# A minibinder on the helical face of a Shewanella DUF2383 protein

The surface that the binder covered lay on helices near the C-terminal end of the target, a DUF2383 domain-containing protein from Shewanella. It combined alanines and other nonpolar residues with glutamines, lysines and acidic side chains. The binder, a 67-residue minibinder, met it mainly through its second and third helices.

Target sequence: MKSNVVQHQTDINTDIILIDEVVASSQHSLAFYTQAITAIDDYKLKRIFSMQINIYQRILALLTSPQQHMVLSSTAQQTLSARARQTQKHATYTQAQTLLHQEYFYEGVAHLIDIEQGRLTVLKQAVKQAYQPHTAQNLAESAAWLQSSCDEMTSFCRR

Starting binder sequence: SEFERLLRYYRDRSPDFDYYLELFLRIMKRENGFDPDDDDDFDFDYDDPENQRRLLKFLRLMLEDDN

Predicted complex (target, then binder):
């Protein structure tokens, strides 16, 4: 009986880490697209970046909603969340941003597709790791939204 | 039907089929204003072509390897 209580708390901590990692990476992506769109004159590219902004806004709204709220058990939960945010600090978009500034738009978008596909792979893995059904559901819905935007970005590069 | 053939294809190949089908139904439930943790009021229309398209797209996303 005591092992079930310990396992349940460990399962909740796992879901908190999964969500915080996706939230942190989504905030990073949203910040990039929001900043990058201001330098874009091309109509089709602006639409793609607006779509990415909207998708990450939706993901963040879903994953930070009260329905996703986890029972706060201790300072350990705050420490786990801070640690997850710290590990997401990196310059993922630097190469794509350089290419876009040099007006190599197709090459820049190709790099963005690679980055977003990587996020999608992490989301799909997180769905498998999630313990609580509402966590798995929210991560899976986020993955479905991101897949749709990746398809649109891929179409831009083929045309 | 082609829909039923593709569902059997995913079911036969994937031990996680039931898990992902349940996740998809929870998403649809919430979209239609139902509580996903609540029970049996939601009736998913498997004959609706848009529902079929969405379900197959979701299963492809979650169950197929990146190609």
């Amino acid at each position: 009986m005591k092992s079930n209580v310990v396992q349940h708390q460990t399962d909740i901590n796992t879901d908190i880490i999964l969500i915080d990692e996706v939230v942190a990476s989504s905030q990073h992506s949203l910040a990039f697209y929001t900043q990058a769109i201001t330098a874009i004159d091309d109509y089709k590219l602006k639409r793609i970046f607006s779509m990415q902004i909207n998708i990450y806004q939706r993901i963040l709204a879903l994953l930070t909603s009260p329905q996703q709220h986890m029972v706060l058990s201790s300072t350990a939960q705050q420490t786990l969340s801070a640690r997850a945010r710290q590990t997401q600090k990196h310059a993922t978009y630097t190469q794509a941003q350089t290419l876009l500034h040099q007006e190599y738009f197709y090459e820049g978008v190709a790099h963005l597709i690679d980055i977003e596909q990587g996020r999608l792979t992490v989301l799909k893995q997180a769905v498998k790791q999630a313990y609580q059904p509402h966590t798995a559901q929210n991560l899976a819905e986020s993955a479905a939204w991101l897949q749709s935007s990746c398809d649109e970005m891929t179409s831009f590069c083929r045309r | 039907s082609e829909f039923e053939r593709l569902l059997r294809y995913y079911r036969d190949r994937s031990p996680d089929f039931d898990y992902y089908l349940e996740l998809f139904l929870r998403i649809m439930k919430r979209e239609n204003g139902f509580d996903p943790d609540d029970d049996d009021d939601f009736d998913f229309d498997y004959d609706d072509p848009e529902n079929q398209r969405r379900l197959l797209k979701f299963l492809r996303l979650m169950l197929e390897d990146d190609n």

All structures were computer models, and the effects on binding were predicted from them rather than measured. Each trial edited the incumbent, the best design so far, and only an improvement was carried forward.

## The polar edge beside helix 3

Trial 1 made the edit K57L in helix 3, where the binder's Lys57 hydrogen-bonded to target Ser148. The variant was predicted to bind less strongly. Leu57 made no lasting contact with the target, probably because a hydrocarbon side chain had nothing to offer the serine hydroxyl.

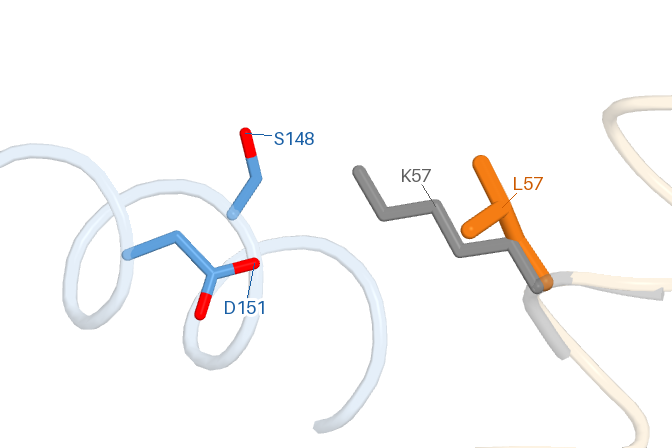
K57L is shown with target Ser148 and Asp151, with the old side chain gray, the new one orange and target residues blue. Throughout, dashed lines are the polar contacts of just the one model drawn; a bond that most other predictions lack is treated as absent in the text.

## Helix 2 and the central patch

In trial 2, L23H replaced a binder leucine that rested against target Ala136 and Gln137. The change badly hurt predicted binding. The variant could not be placed reliably on the target, which suggested that a polar ring suited this spot poorly.

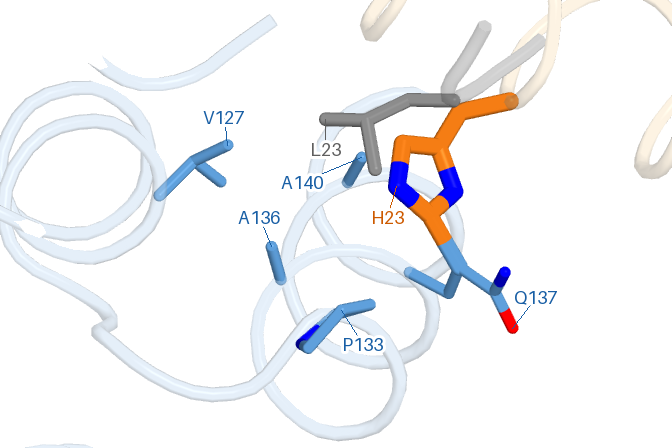
L23H is shown among target Val127, Pro133, Ala136, Gln137 and Ala140.

Trial 3, Y20W, enlarged a binder ring that lay against target Lys128. With this edit applied, computed binding went down. Trp20 reached target Val127 as well as Lys128, and binder Leu23 gained contact with target Ala140, but binder Tyr19 lost its hydrogen bond to the Val127 backbone. The larger ring may have shifted the helix at a cost that extra packing did not repay.

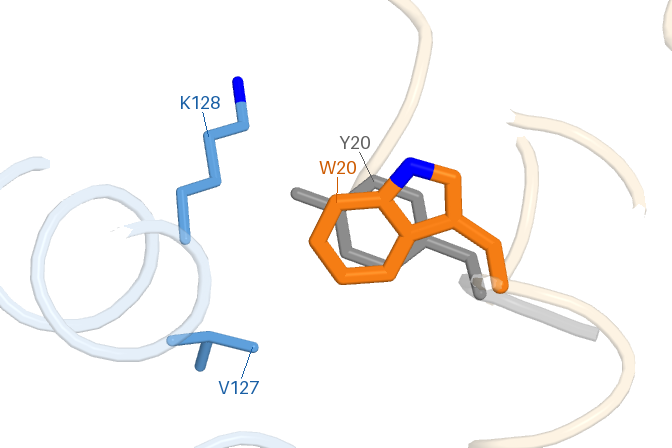
Y20W is shown beside target Val127 and Lys128.

Trial 4 combined I27E + L61F. Binder Ile27 had touched target Ala140 and Glu141, while Leu61 on helix 3 nestled among target Leu120, Lys124, Ala143, Ala144 and Gln147. Predicted binding strength was far lower than for the incumbent, and no dependable binding arrangement emerged. A carboxylate beside Glu141 could have caused repulsion, or the ring could have crowded the leucine's site; the trial did not separate the two.

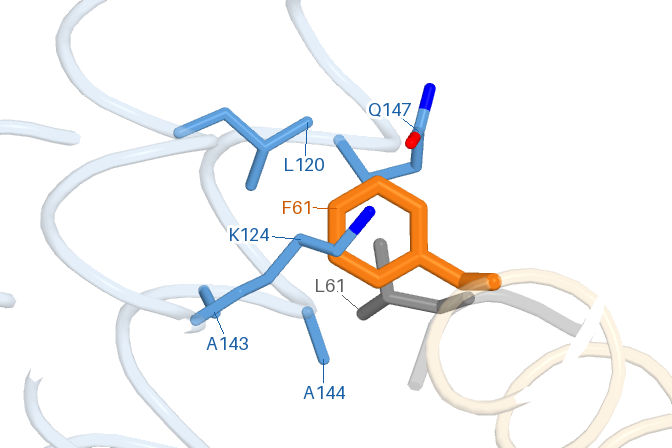
L61F is shown with target Leu120, Lys124, Ala143, Ala144 and Gln147, with the variant superimposed on the earlier design's pose.

Trial 5 paired E22Y + R30K. Binder Glu22 had no stable partner on the target, whereas Arg30 lay against target Gln137, hydrogen-bonded to Asn138 and formed a salt bridge with Glu141. The predicted outcome was a more stable complex, and this variant became the incumbent. Tyr22 only grazed target Pro133, and Lys30 kept just the salt bridge. The backbone-mediated hydrogen bonds from binder Tyr19 to target Val127 and from binder Arg26 to target Gln137 also disappeared, so the contacts did not explain the gain.

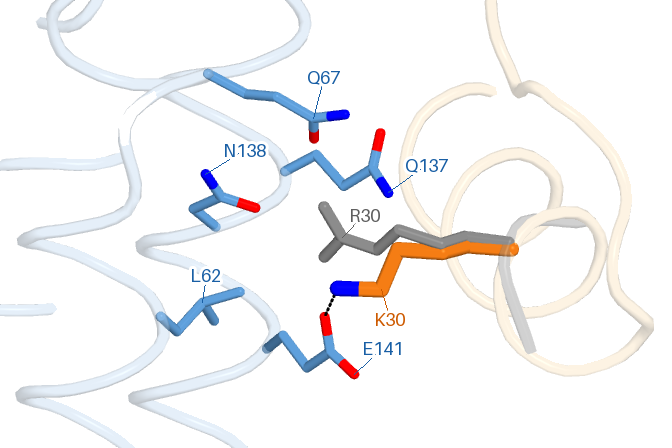
R30K is shown with target Leu62, Gln67, Gln137, Asn138 and Glu141.

## Around target Val127 and Gln137

Trial 6, M62S, shortened a binder methionine that leaned on target Lys124 and Val127. The variant was expected to bind much less strongly. Its position on the target was uncertain, plausibly because serine was too small and polar to cover the valine and the lysine's hydrocarbon stem.

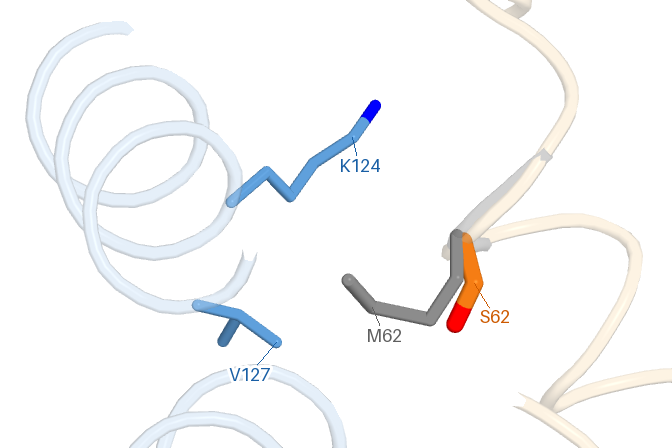
M62S is shown with target Lys124 and Val127, with the variant superimposed on the earlier design's pose.

Trial 7 made Y22F + R26A. Binder Tyr22 had brushed target Pro133, while Arg26 lay across Pro133 and Gln137 and hydrogen-bonded to the latter. The change hurt modelled binding. Phe22 kept the light touch, but Ala26 retained only packing against Gln137. Binder Ile27 lost a contact with that glutamine, although binder Lys57 gained one with target Gln147. Truncating the arginine seemed the likelier cause, but it was not tested alone.

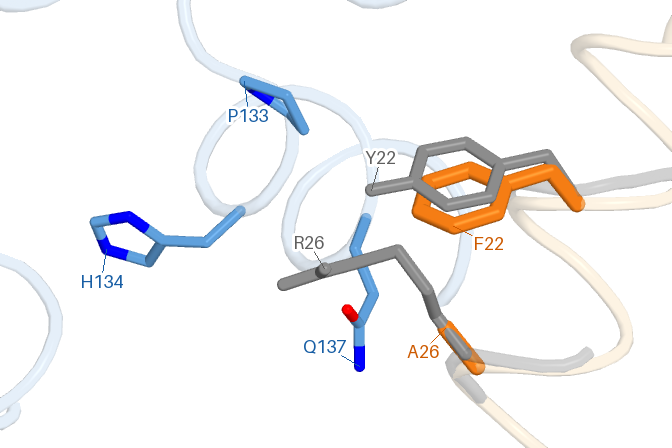
Y22F + R26A is shown with target Pro133, His134 and Gln137.

Trial 8, R26K + I27V, altered the same arginine and its neighbour Ile27, which in the incumbent touched target Gln137, Ala140 and Glu141. When both edits were applied, predicted binding fell sharply. No trustworthy placement was found. Although each edit was chemically conservative, shortening adjacent side chains may have removed too much of helix 2's grip.

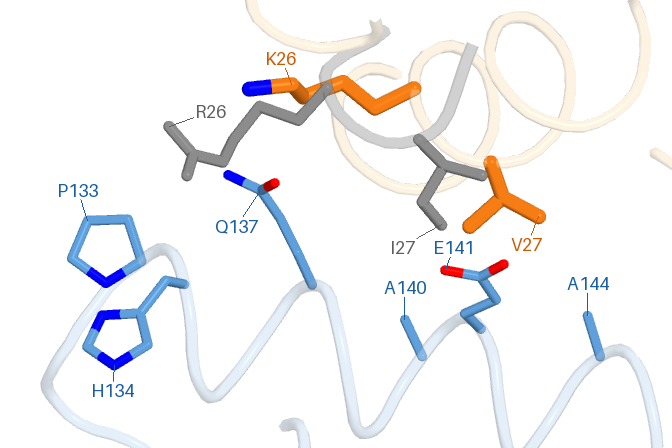
R26K + I27V is shown with target Pro133, His134, Gln137, Ala140, Glu141 and Ala144.

In trial 9, Y22D + K30R replaced the binder tyrosine near target Pro133 and the lysine paired with target Glu141. Computed binding strength was lower than for the incumbent. Arg30 kept the salt bridge and recovered target Gln137 and Asn138, while Asp22 found no steady partner. Binder Arg26 regained its backbone hydrogen bond with Gln137, and binder Ile27 lost touch with that residue. The richer polar network was apparently not enough, perhaps because an acid was less suitable than tyrosine at position 22.

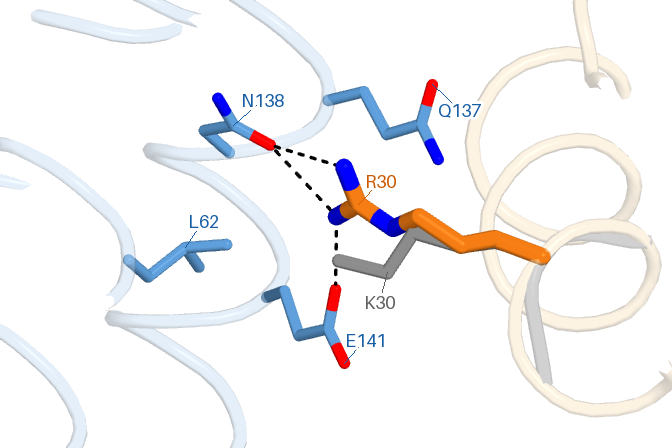
K30R is shown with target Leu62, Gln137, Asn138 and Glu141.

Trial 10, K30R + M62L, changed that lysine again, along with the binder methionine lying on target Lys124 and Val127. The predicted outcome was a complex of about the same stability, so the incumbent stayed. Arg30 engaged target Asn138 and Glu141, and binder Arg26 regained its backbone hydrogen bond. However, binder Leu62 touched only Val127, and binder Leu61 lost target Leu120. The edits may have offset each other, or each may have mattered little.

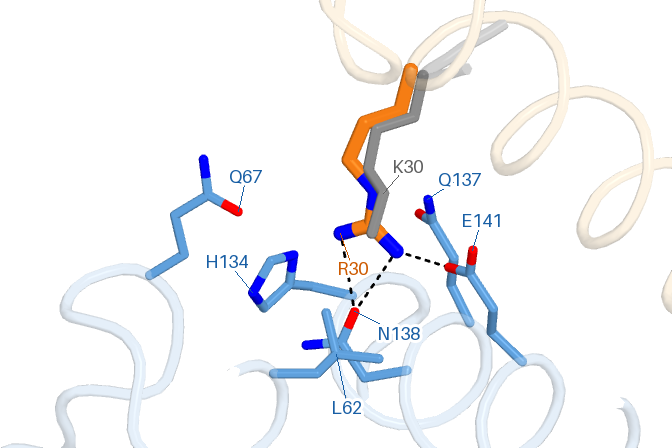
K30R is shown with target Leu62, Gln67, His134, Gln137, Asn138 and Glu141.

## Along helix 3

Trial 11, M62F, put an aromatic ring in place of the same methionine beside target Lys124 and Val127. The variant was predicted to bind more strongly and became the incumbent. Phe62 kept both contacts and also reached target Ala140, so the ring probably covered the nonpolar patch more fully.

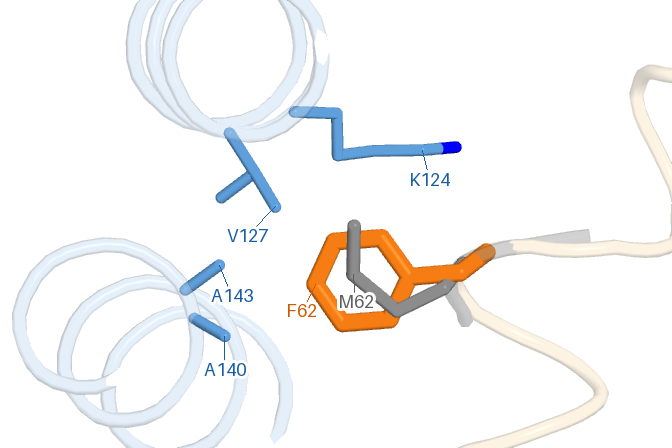
M62F is shown with target Lys124, Val127, Ala140 and Ala143.

Trial 12, R54E, reversed the charge of a binder residue that had no persistent target contact. The change was about neutral for predicted binding and was not kept. Glu54 likewise found no partner. Binder Tyr19 regained its hydrogen bond to target Val127, while binder Lys57 lost a salt bridge that it made with target Asp151 in the incumbent, possibly an even trade.

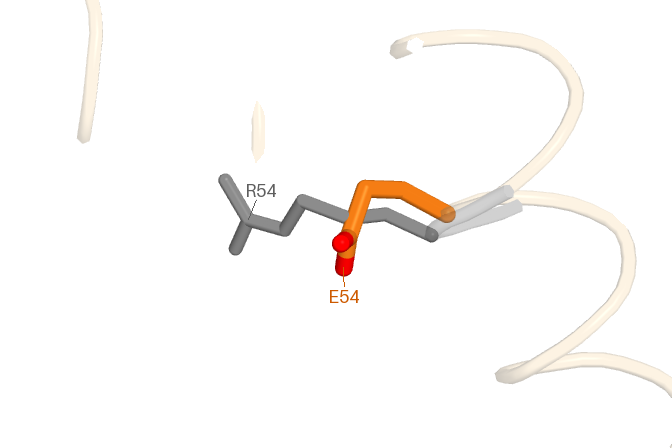
R54E is shown with no target residue near enough to draw.

Trial 13 combined K57I + F58M. Binder Lys57 had engaged target Ser148 and Asp151, and Phe58 had rested on target Ala140. With these edits, expected binding dropped steeply. Ile57 merely skimmed Ser148, while Met58 still touched Ala140. Binder Arg60 took up a salt bridge with Asp151, but binder Ile27 and Pro36 lost target Ala140 and Gln137, respectively. Losing the lysine probably contributed, as in trial 1, though the share due to F58M was unknown.

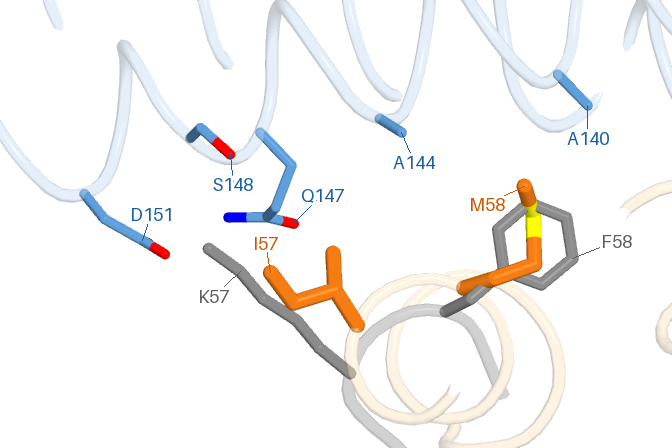
K57I + F58M is shown with target Ala140, Ala144, Gln147, Ser148 and Asp151.

## The flanks, the centre and the tail

Trial 14, R26S + K57R, edited both flanks: binder Arg26 at target Pro133 and Gln137, and binder Lys57 at target Ser148 and Asp151. Modelled binding strength was far below the incumbent's. Ser26 only packed against Gln137, Arg57 kept only the salt bridge, and binder Pro36 lost Gln137. Giving up hydrogen bonds on both sides may have loosened the whole interface.

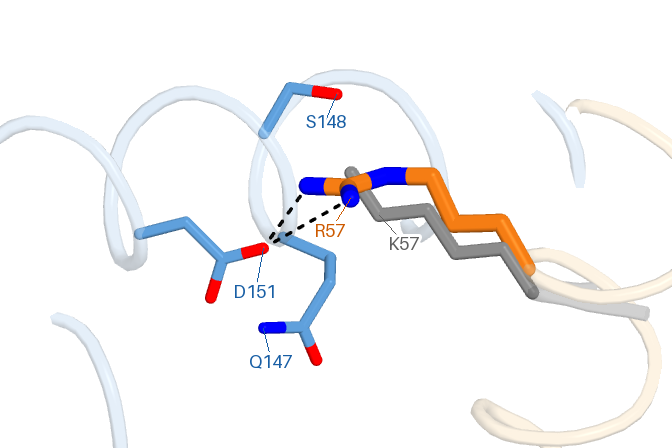
K57R is shown with target Gln147, Ser148 and Asp151.

Trial 15 made R26K alone, replacing the binder arginine that spanned target Pro133 and Gln137. The computed outcome was a less stable complex. Lys26 still touched Gln137 but lost both the hydrogen bond and Pro133. Because the charge was unchanged, arginine's reach and flat guanidinium group were probably what mattered.

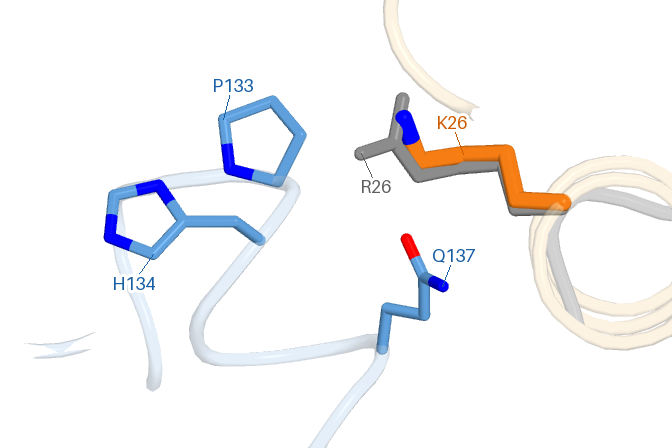
R26K is shown with target Pro133, His134 and Gln137.

In trial 16, F62V replaced the binder ring covering target Lys124, Val127 and Ala140. The variant was predicted to bind far less strongly. Val62 made only glancing contact with target Lys128. Binder Tyr22 settled onto target Pro133, but binder Ile27, Pro36 and Lys57 lost target Ala140, Gln137 and Asp151, respectively. Valine, although nonpolar, seemed too short for a site that leucine, methionine and phenylalanine could reach.

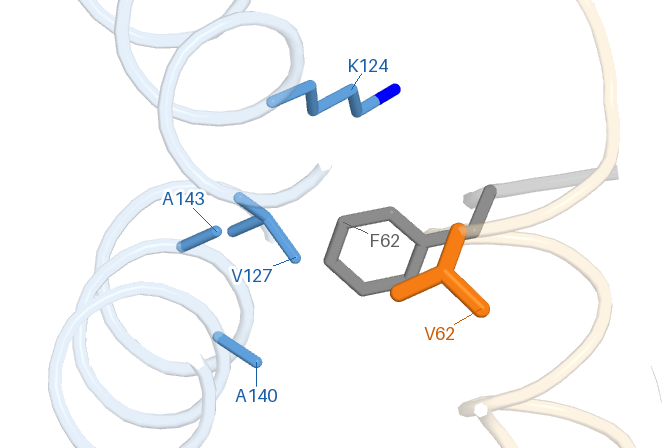
F62V is shown with target Lys124, Val127, Ala140 and Ala143.

Trial 17 made D65H + D66K in the binder's tail. Neither aspartate held a steady target contact in the incumbent, although Asp66 had paired with target Lys124 in the starting design. The change hurt predicted binding. Neither new residue engaged the target, and binder Tyr22 gained packing against target Pro133, so the contacts left the loss unexplained. A less acidic tail may have been less attracted to the target's lysines.

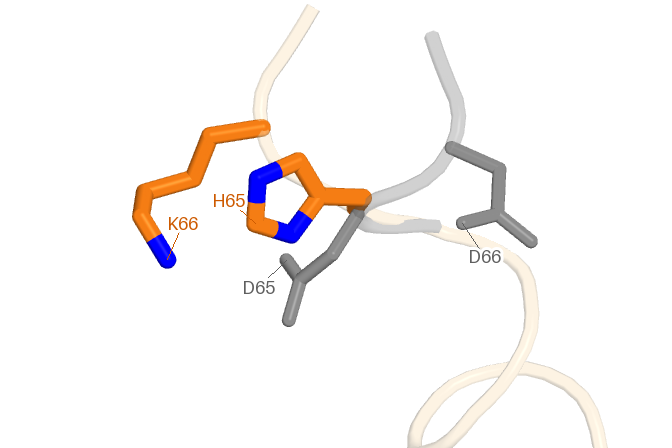
D65H + D66K is shown with the old binder superimposed on the new pose and no target residue near enough to draw.

## What this surface wanted from a binder

The best design came from trial 11 and carried E22Y + R30K + M62F. It was predicted to bind better than the starting design, and its interface was modelled with confidence.

Final binder sequence: SEFERLLRYYRDRSPDFDYYLYLFLRIMKKENGFDPDDDDDFDFDYDDPENQRRLLKFLRLFLEDDN

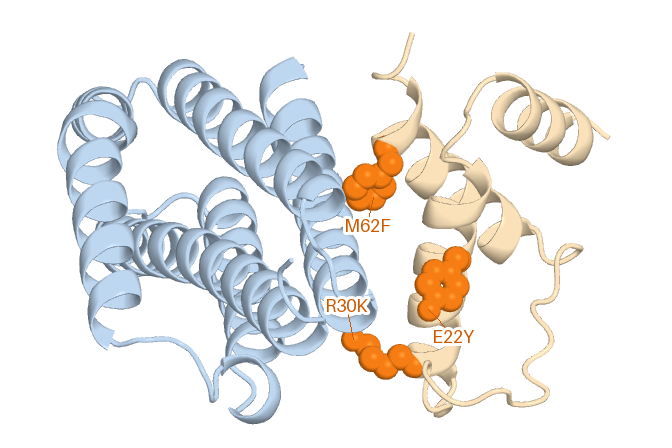
The final complex is shown with the target pale blue, the binder pale orange and side chains that differ from the start as orange spheres.

The predictions favored a nonpolar centre, with binder Leu23, Ile27, Phe58, Leu61 and Phe62 covering the target's alanines, Leu120 and Val127. Position 62 needed a large hydrophobic side chain, and phenylalanine did best of those tried. The evidence for positions 27, 58 and 61 was less direct, because each was edited only alongside another.

Around that centre, the predictions favored long, basic binder side chains: arginine at 26 for target Pro133 and Gln137, lysine at 57 for target Ser148 and Asp151, and lysine, or possibly arginine, at 30 for target Glu141. They also favored an acidic tail and, in combination with Lys30, tyrosine at 22. They disfavored tryptophan at 20, histidine at 23, shorter residues at 26, nonpolar residues at 57 and small side chains at 62.